The target is the isochorismatase family protein YecD from Burkholderiales, and the binder is a nanobody.

Target sequence, which may be one domain of the protein: MTAAPDVAVLALHYQNDVLHPDGKIRVGLNGDGTARQRLLDNAAALLNGARASGLPIVHVRIAFRPDYADLLANCAIFRNVAAIGAVAEGQWGSAFYEGLQPLAGSAREFVVKHTRISAFYGTPLEETLRVLGARRLVVAGVATHSVVEGTVRHAADIGFDVMVAQDACASADPAVHEASLASMRLIARTGPVAEALRWAGAPDN

Starting nanobody, numbered like the target from the first residue shown: QVQLQESGGGLVQAGGSLRLSCAVSGITSVPDTVYWYRQAPGKQRELVAIIKADGLGLYADSAKGRFTISRDNTKNTVYLQMDNLKPEDTAVYYCNAQHNGVEYWGQGTQVTVSS

Modelled complex:
Amino acid sequence: MTAAPDVAVLALHYQNDVLHPDGKIRVGLNGDGTARQRLLDNAAALLNGARASGLPIVHVRIAFRPDYADLLANCAIFRNVAAIGAVAEGQWGSAFYEGLQPLAGSAREFVVKHTRISAFYGTPLEETLRVLGARRLVVAGVATHSVVEGTVRHAADIGFDVMVAQDACASADPAVHEASLASMRLIARTGPVAEALRWAGAPDN
Amino acid sequence: QVQLQESGGGLVQAGGSLRLSCAVSGITSVPDTVYWYRQAPGKQRELVAIIKADGLGLYADSAKGRFTISRDNTKNTVYLQMDNLKPEDTAVYYCNAQHNGVEYWGQGTQVTVSS
């Protein structure tokens, strides 16, 4: 009998429309491709490190009905998603990026779909994390200043201890990415994937 | 086309038992994850239990000790055994299957627990 880990990994929006060069959103990574490749390598390192340590991973995807009836167009980000037809359910753009998807048959990997900024709002994410026994979260994804920051602030509000794996996160503008990390340091730790994995493996004192 | 069909709901007196079934069709492999949710009138949907393809079951606090989730992979069917039922368990119960990152919902089955 083994104790369940008290850490879960949240992997936010590692999806084709967001990351792939042919995607419709391409979170500021549509330039020369080196920033994208570093992000992809770091995200894979996070996921593989979590798997090696037996940590549950919750993969969060953003997706909408093909008619966007479930999209609330109250702000620019969602109006743009609807205008360009991004992340429609059933389309390649909403699917996970190859190599960053949940492992088939894994007992410790889960998927949550959302339609807002925080991965918690209107979703079973909090309930899933509580069922998993998680008290600490390693959070990563794209974009740093939107879904990541919104989710981190929500997690802090509902009592989670949070580490942001900062080099598995990105924003289009590196200055915005760094400002977002600096802002989140009031309520979360930030550090590279290797540090996040060490923190996740450390016993809670 | 993937289809989920819940069955086994009904009216039961407090302290009684029901077994809900969620039959999954339209795929040749078992789903990665199946969830049971419930929703009482005027309340938000809440998670009850999760089962993974290998049979690992996980439970919300409201279900622990009273409910058991299981699966029969030969019939591609997931069960929720509900014992010692209470009036607050009255709700529509839904199954949700996730497979290859895609989510499917059943139509729900009504459970009513009278005092």

Nobody has measured binding here; the structures and the effects described are all the output of a structure prediction model.

Tyr59 sits in CDR2 of the binder, where it only grazes the target's Val131. Claim: the Tyr59Ile variant and the incumbent, meaning the best design so far (here the starting one), bind the target about equally. True or false?

False; the variant is predicted to bind far worse. The model finds no placement for it that can be trusted, so there are no new contacts to read. The old contact was too slight to explain so large a drop. Isoleucine does lack tyrosine's aromatic ring and hydroxyl, and their loss may matter within the binder itself. The starting design stays the incumbent.

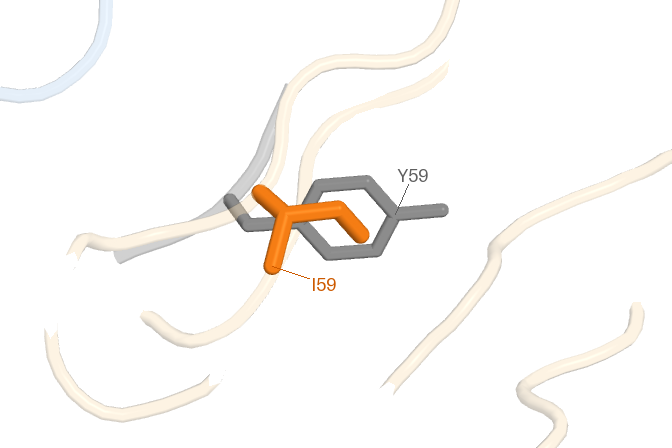
Close-up of Tyr59Ile, with the old side chain gray and the new one orange; target residues are blue in these views, but none is close enough to be drawn here. Throughout, dashed lines are the polar contacts of just the one model drawn; the text follows the consensus of the predictions, so the two can differ.

Lys52, also in CDR2, reaches the target strand and the loop before it. Its side chain hydrogen-bonds to the backbone of Ser106 and Glu109 and packs against Ala107 and Phe110. Is Lys52Arg a gain-of-affinity substitution?

No, it reduces predicted affinity, and by a large margin. The model gives no reliable pose for Arg52. The positive charge is kept, so charge alone does not seem to be enough; arginine's bulkier head group may not suit the space lysine fills. The incumbent is unchanged.

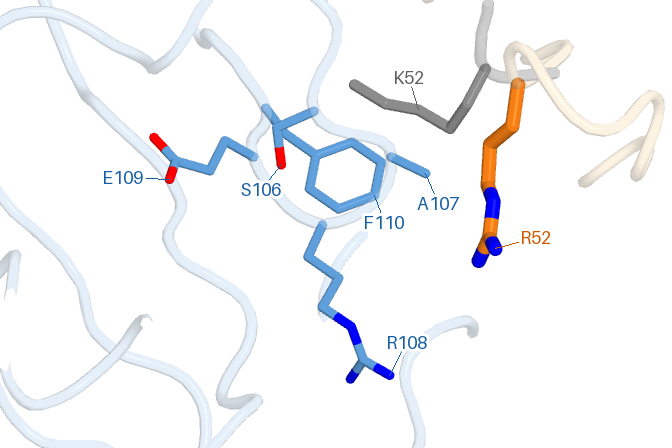
Close-up of Lys52Arg, with target residues Ser106, Ala107, Arg108, Glu109 and Phe110.

Ile50 lies in CDR2 and packs on the target's Phe110. Valine is also greasy and branched, but slightly smaller. Does Ile50Val reduce the binder's affinity for the target?

Yes, the model expects a large reduction, and it cannot place the variant with confidence. A likely reason is that the shorter side chain covers less of Phe110's hydrophobic surface. Ile50 stays.

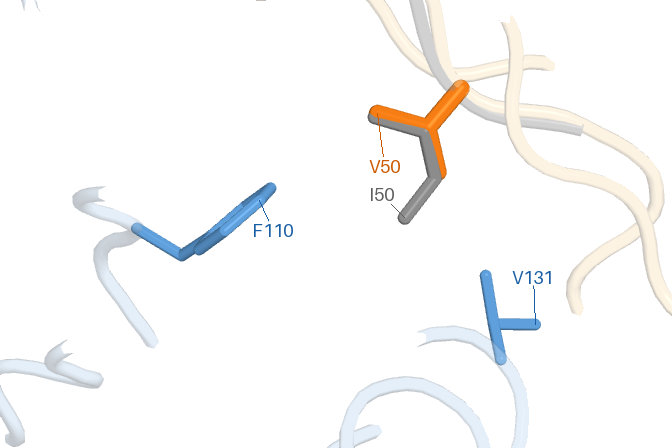
Close-up of Ile50Val, laid onto the earlier design's pose, with target residues Phe110 and Val131.

The next variant pairs Lys52Arg with Glu103Gln. Lys52 has the contacts already described, while Glu103, in CDR3, comes only lightly near the target's Lys113. Tighter or looser binding after Lys52Arg/Glu103Gln?

Looser, by a wide margin, in the prediction. Neither new side chain has a trustworthy position. Lys52Arg alone was already predicted to be very harmful, so it may account for the result; the effect of Glu103Gln cannot be separated out. Both edits are dropped.

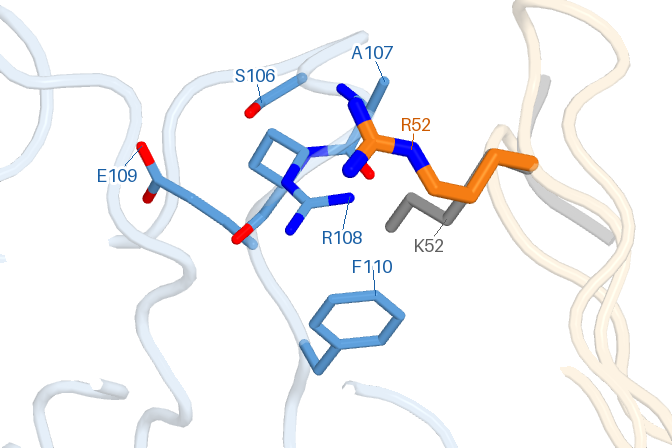
Close-up of Lys52Arg from the paired variant, laid onto the earlier design's pose, with target residues Ser106, Ala107, Arg108, Glu109 and Phe110.

Tyr35 is in CDR1 and has only light contact with the target's Phe110 and Val111. State how the Tyr35Ile substitution alters the interaction between the binder and the target.

The interaction is enhanced, and the predicted gain is large. Ile35 itself makes no lasting contact with the target. Instead, the side chain of the binder's Asp32 now hydrogen-bonds to the backbone of Gly105. That one bond hardly explains the whole gain; the smaller, nonpolar residue may also suit the binder's own packing better. Tyr35Ile is carried forward.

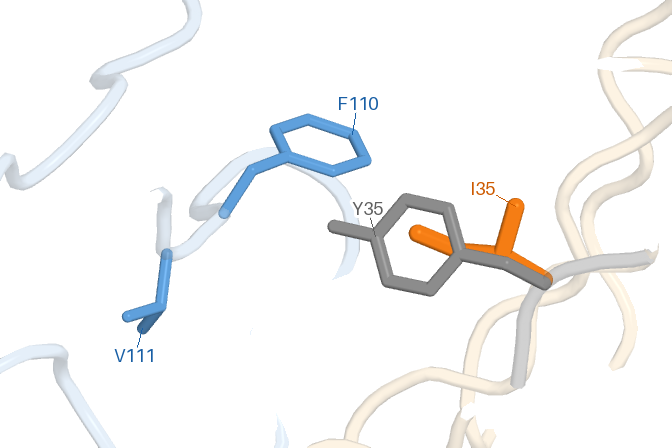
Close-up of Tyr35Ile, with target residues Phe110 and Val111.

Gly101, in CDR3, has no side chain and lightly touches the target's Arg61, Phe96 and Val111. Is binding impaired by Gly101Arg?

Yes, severely impaired, according to the model. The binder takes up a different pose, and Arg101 holds no steady contact with the target. Putting a large, positive side chain where the target already offers Arg61 probably brings both crowding and charge repulsion. Gly101 remains.

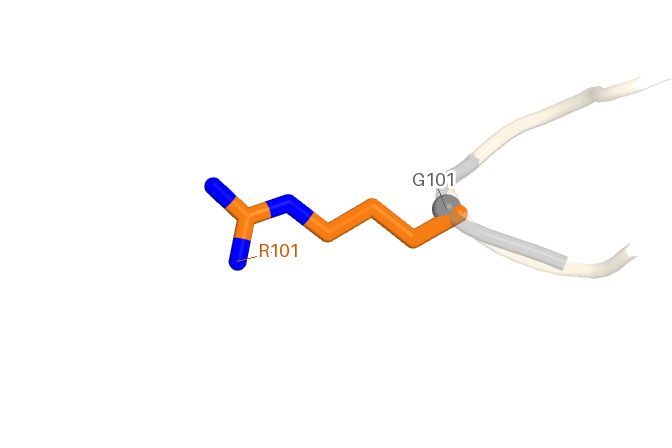
Close-up of Gly101Arg, with the old binder laid onto the new pose; no target residue is close enough to be drawn.

Asp54 is a CDR2 residue that just reaches the target's Ala107. Claim: the Asp54Ala variant and the incumbent bind the target about equally. True or false?

True, about equally, as far as the model can tell. Ala54 has no steady contact. Elsewhere, Gly101's backbone gains a hydrogen bond to Arg61, while Asp32 loses its bond to Gly105 and Lys52 loses its bond to Ser106. These shifts may offset one another. The edit is not carried forward.

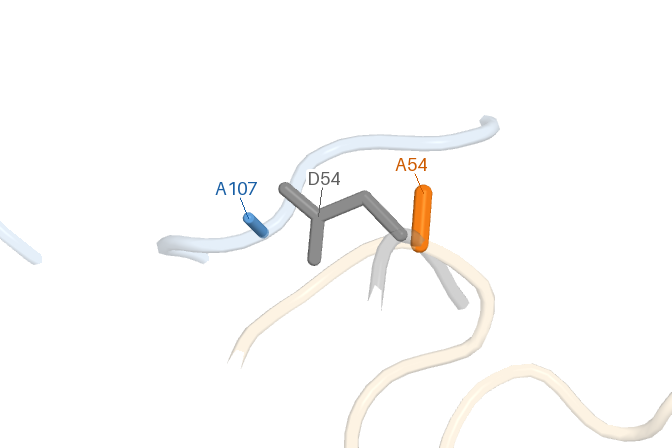
Close-up of Asp54Ala, with target residue Ala107.

Thr33, in CDR1, packs on the target's Phe110. Lys52 hydrogen-bonds to the backbone of Ser106 and Glu109 and packs on Ala107 and Phe110. Is Thr33Val/Lys52Gln a gain-of-affinity substitution?

No, predicted affinity falls sharply. Val33 still packs on Phe110, and Gln52 keeps its packing on Ala107 and Phe110, but it hydrogen-bonds to the backbone of Ala107 instead of Ser106 and Glu109. Glu103 newly packs on Val111. The shorter, uncharged glutamine may be a poor stand-in for lysine, though the two edits were not tested apart. Neither is kept.

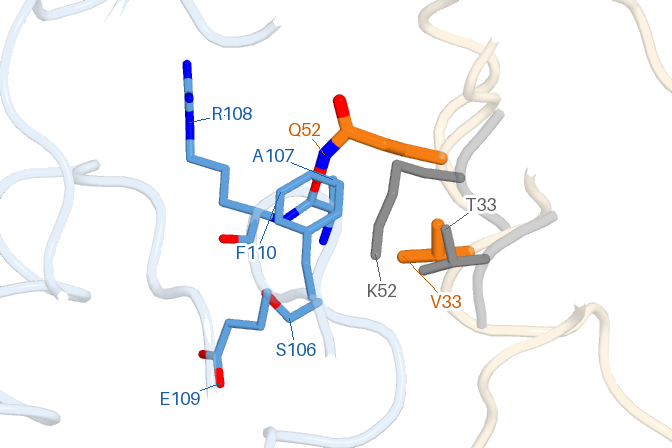
Close-up of Thr33Val/Lys52Gln, with target residues Ser106, Ala107, Arg108, Glu109 and Phe110.

In the incumbent, Asp32 in CDR1 hydrogen-bonds to the backbone of Gly105, and Gly101 in CDR3 skims Arg61, Phe96 and Val111. Does Asp32Glu/Gly101Ser reduce the binder's affinity for the target?

No, it plainly raises it in the prediction. Ser101 now packs on Phe96 and Val111. There are costs: Glu32 has no steady contact, Lys52 loses its bond to Ser106, and Gln98 no longer packs on Val111. The small side chain added at 101 may outweigh them, but the pair was tested only together. Both edits are carried forward.

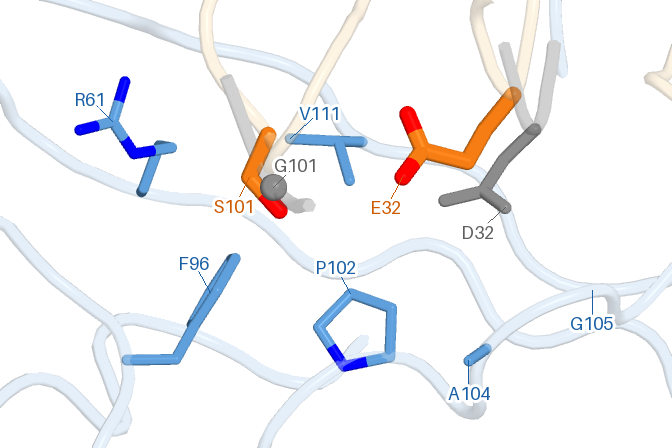
Close-up of Asp32Glu/Gly101Ser, with target residues Arg61, Phe96, Pro102, Ala104, Gly105 and Val111.

Val34, in CDR1, has no steady contact with the target. Lys52 now packs on Ala107 and Phe110 and hydrogen-bonds to the backbone of Glu109. Tighter or looser binding after Val34Met/Lys52Arg?

Looser, and by a lot, the model predicts, with no dependable pose. Arginine at 52 fared just as badly on the starting design, so its bulk may again be the trouble. What Val34Met contributes is unknown. The incumbent holds.

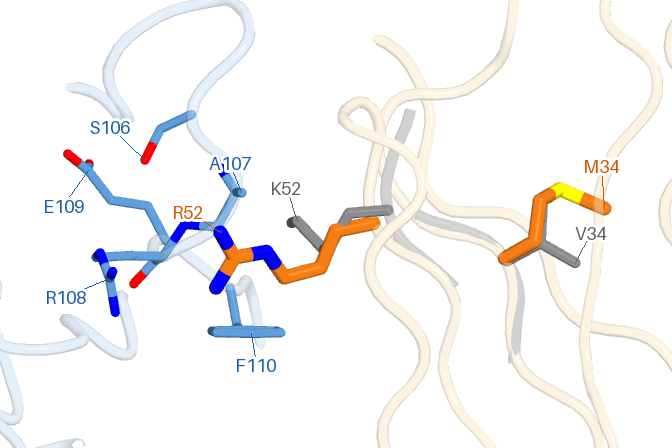
Close-up of Val34Met/Lys52Arg, laid onto the earlier design's pose, with target residues Ser106, Ala107, Arg108, Glu109 and Phe110.

Asp54 lightly touches Ala107, and Ser101 packs on the target's Phe96 and Val111. State how the Asp54Ala/Ser101Val substitution alters the interaction between the binder and the target.

The interaction is enhanced, with a plain predicted gain. Val101 packs on Arg61, Phe96 and Val111, and its backbone hydrogen-bonds to Arg61. Ala54 lightly touches Gly105 and Ala107. Valine's greasier side chain probably suits Phe96 and Val111. Asp54Ala made little difference in an earlier background, which hints at position 101 without proving it. Both edits are carried forward.

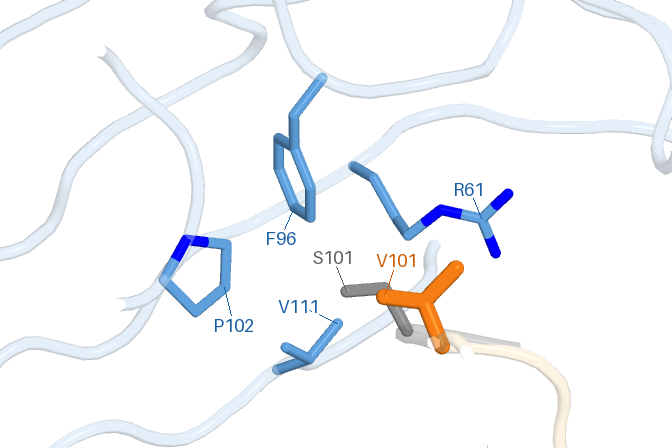
Close-up of Ser101Val from the paired variant, with target residues Arg61, Phe96, Pro102 and Val111.

Lys52 still packs on Ala107 and Phe110 and bonds to the backbone of Glu109; its CDR2 neighbor Gly55 lightly touches Ala107. Is binding impaired by Lys52Tyr/Gly55Ser?

Yes, heavily impaired in the prediction, and no pose is reliable. Tyrosine could offer Phe110 an aromatic partner, but it lacks lysine's charge and flexible length. Either edit might be responsible. Neither is kept.

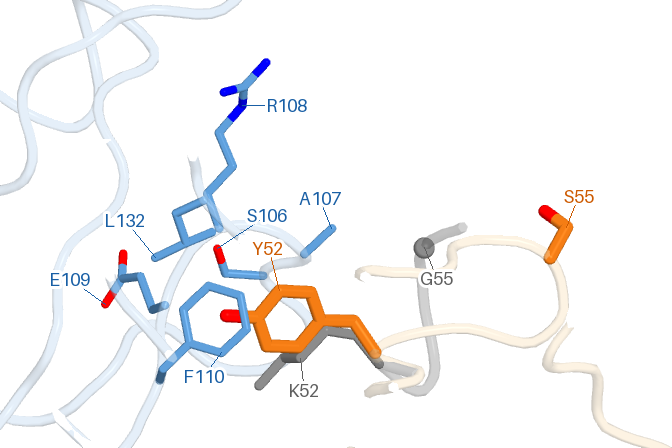
Close-up of Lys52Tyr/Gly55Ser, laid onto the earlier design's pose, with target residues Ser106, Ala107, Arg108, Glu109, Phe110 and Leu132.

Gln98, in CDR3, uses its side chain to hydrogen-bond to the backbone of Val111, while Lys52 keeps the contacts just described. Claim: the Lys52Val/Gln98Tyr variant and the incumbent bind the target about equally. True or false?

False; the variant is predicted to bind far worse, again without a credible pose. Valine cannot make lysine's side-chain hydrogen bond, and tyrosine may not replace glutamine's. The two losses cannot be told apart. The incumbent stands.

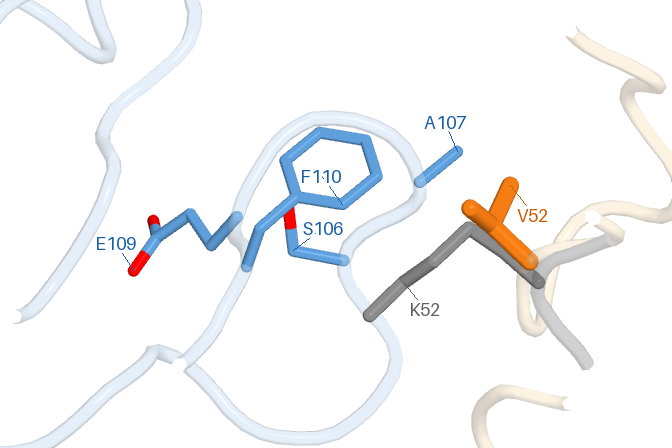
Close-up of Lys52Val from the paired variant, laid onto the earlier design's pose, with target residues Ser106, Ala107, Glu109 and Phe110.

Ala54 lightly touches Gly105 and Ala107, and Lys52 is placed as before. Is Lys52Phe/Ala54Asp, which restores the original Asp54, a gain-of-affinity substitution?

No, it greatly reduces predicted affinity, and the model settles on no firm pose. Phenylalanine is hydrophobic but cannot form lysine's hydrogen bond to Glu109, a plausible reason for the loss. Asp54 was present in earlier incumbents, though its effect here is not isolated. Both edits are dropped.

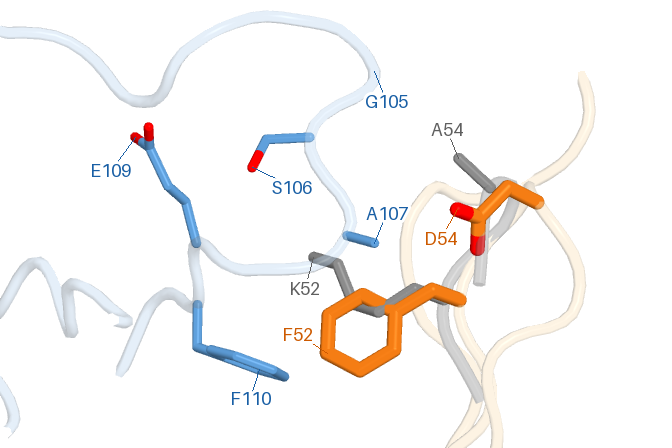
Close-up of Lys52Phe/Ala54Asp, laid onto the earlier design's pose, with target residues Gly105, Ser106, Ala107, Glu109 and Phe110.

Thr33 now has no steady contact with the target. Val101 packs on Arg61, Phe96 and Val111, and its backbone bonds to Arg61. Does Thr33Ile/Val101Gly reduce the binder's affinity for the target?

Yes, by a large predicted amount. Ile33 does pack on Ala107 and Phe110, but Gly101 only brushes Phe96, Pro102 and Val111. The pose shifts: Lys52 loses its bond to Glu109 and its packing on Phe110, and Leu58 also leaves Phe110. Removing valine's side chain probably weakens the CDR3 contact, but Thr33Ile may share the blame. Neither edit is kept.

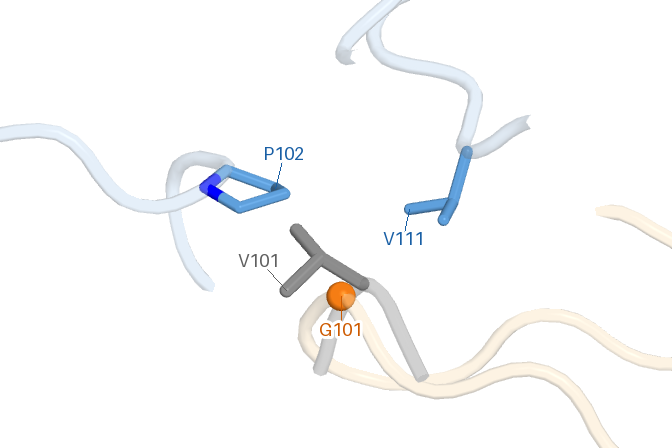
Close-up of Val101Gly from the paired variant, with the old binder laid onto the new pose and target residues Pro102 and Val111.

The best design overall is therefore the Asp54Ala/Ser101Val variant. It differs from the start by Asp32Glu, Tyr35Ile, Asp54Ala and Gly101Val, and is predicted to bind far better.

Final nanobody: QVQLQESGGGLVQAGGSLRLSCAVSGITSVPETVIWYRQAPGKQRELVAIIKAAGLGLYADSAKGRFTISRDNTKNTVYLQMDNLKPEDTAVYYCNAQHNVVEYWGQGTQVTVSS

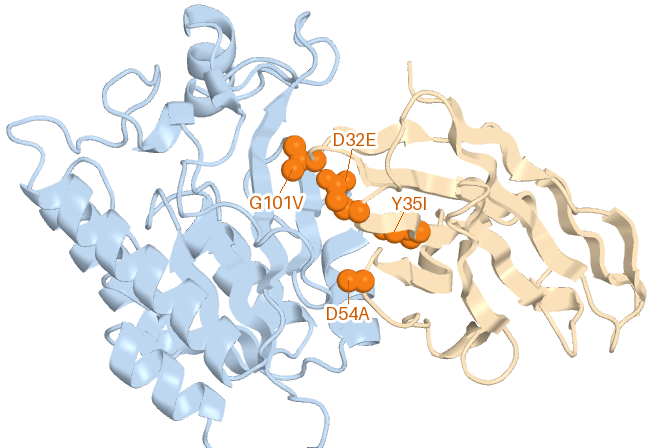
The whole final complex, with the target pale blue, the binder pale orange and the side chains that differ from the start shown as orange spheres.

What does this target want from a binder? The predictions favor a greasy patch around Phe110, with Ile50 and Leu58 packing on it; even trimming Ile50 to valine is expected to cost a lot. At 52 they favor lysine, long, flexible and positive, which packs on Ala107 and Phe110 while bonding to the target's backbone. Arginine fails there on its own, and glutamine, tyrosine, valine and phenylalanine all fail in company with other edits. At 101 they favor a small or medium side chain against Phe96 and Val111: serine and then valine each arrive with a gain, though never alone, while a bulky positive arginine beside Arg61 is best avoided. Position 35 prefers isoleucine to tyrosine, for reasons the contacts do not show, and Tyr59 is best left in place despite its slight contact. Gln98, with a polar side chain that bonds to Val111's backbone, also looks worth keeping, though its only replacement came alongside a change at 52. At the edge, Tyr37 packs on Pro124 and Leu47 holds Glu127, partly through its backbone; neither was varied. Glu46 sits near Glu127 with the same charge, an untested weak spot.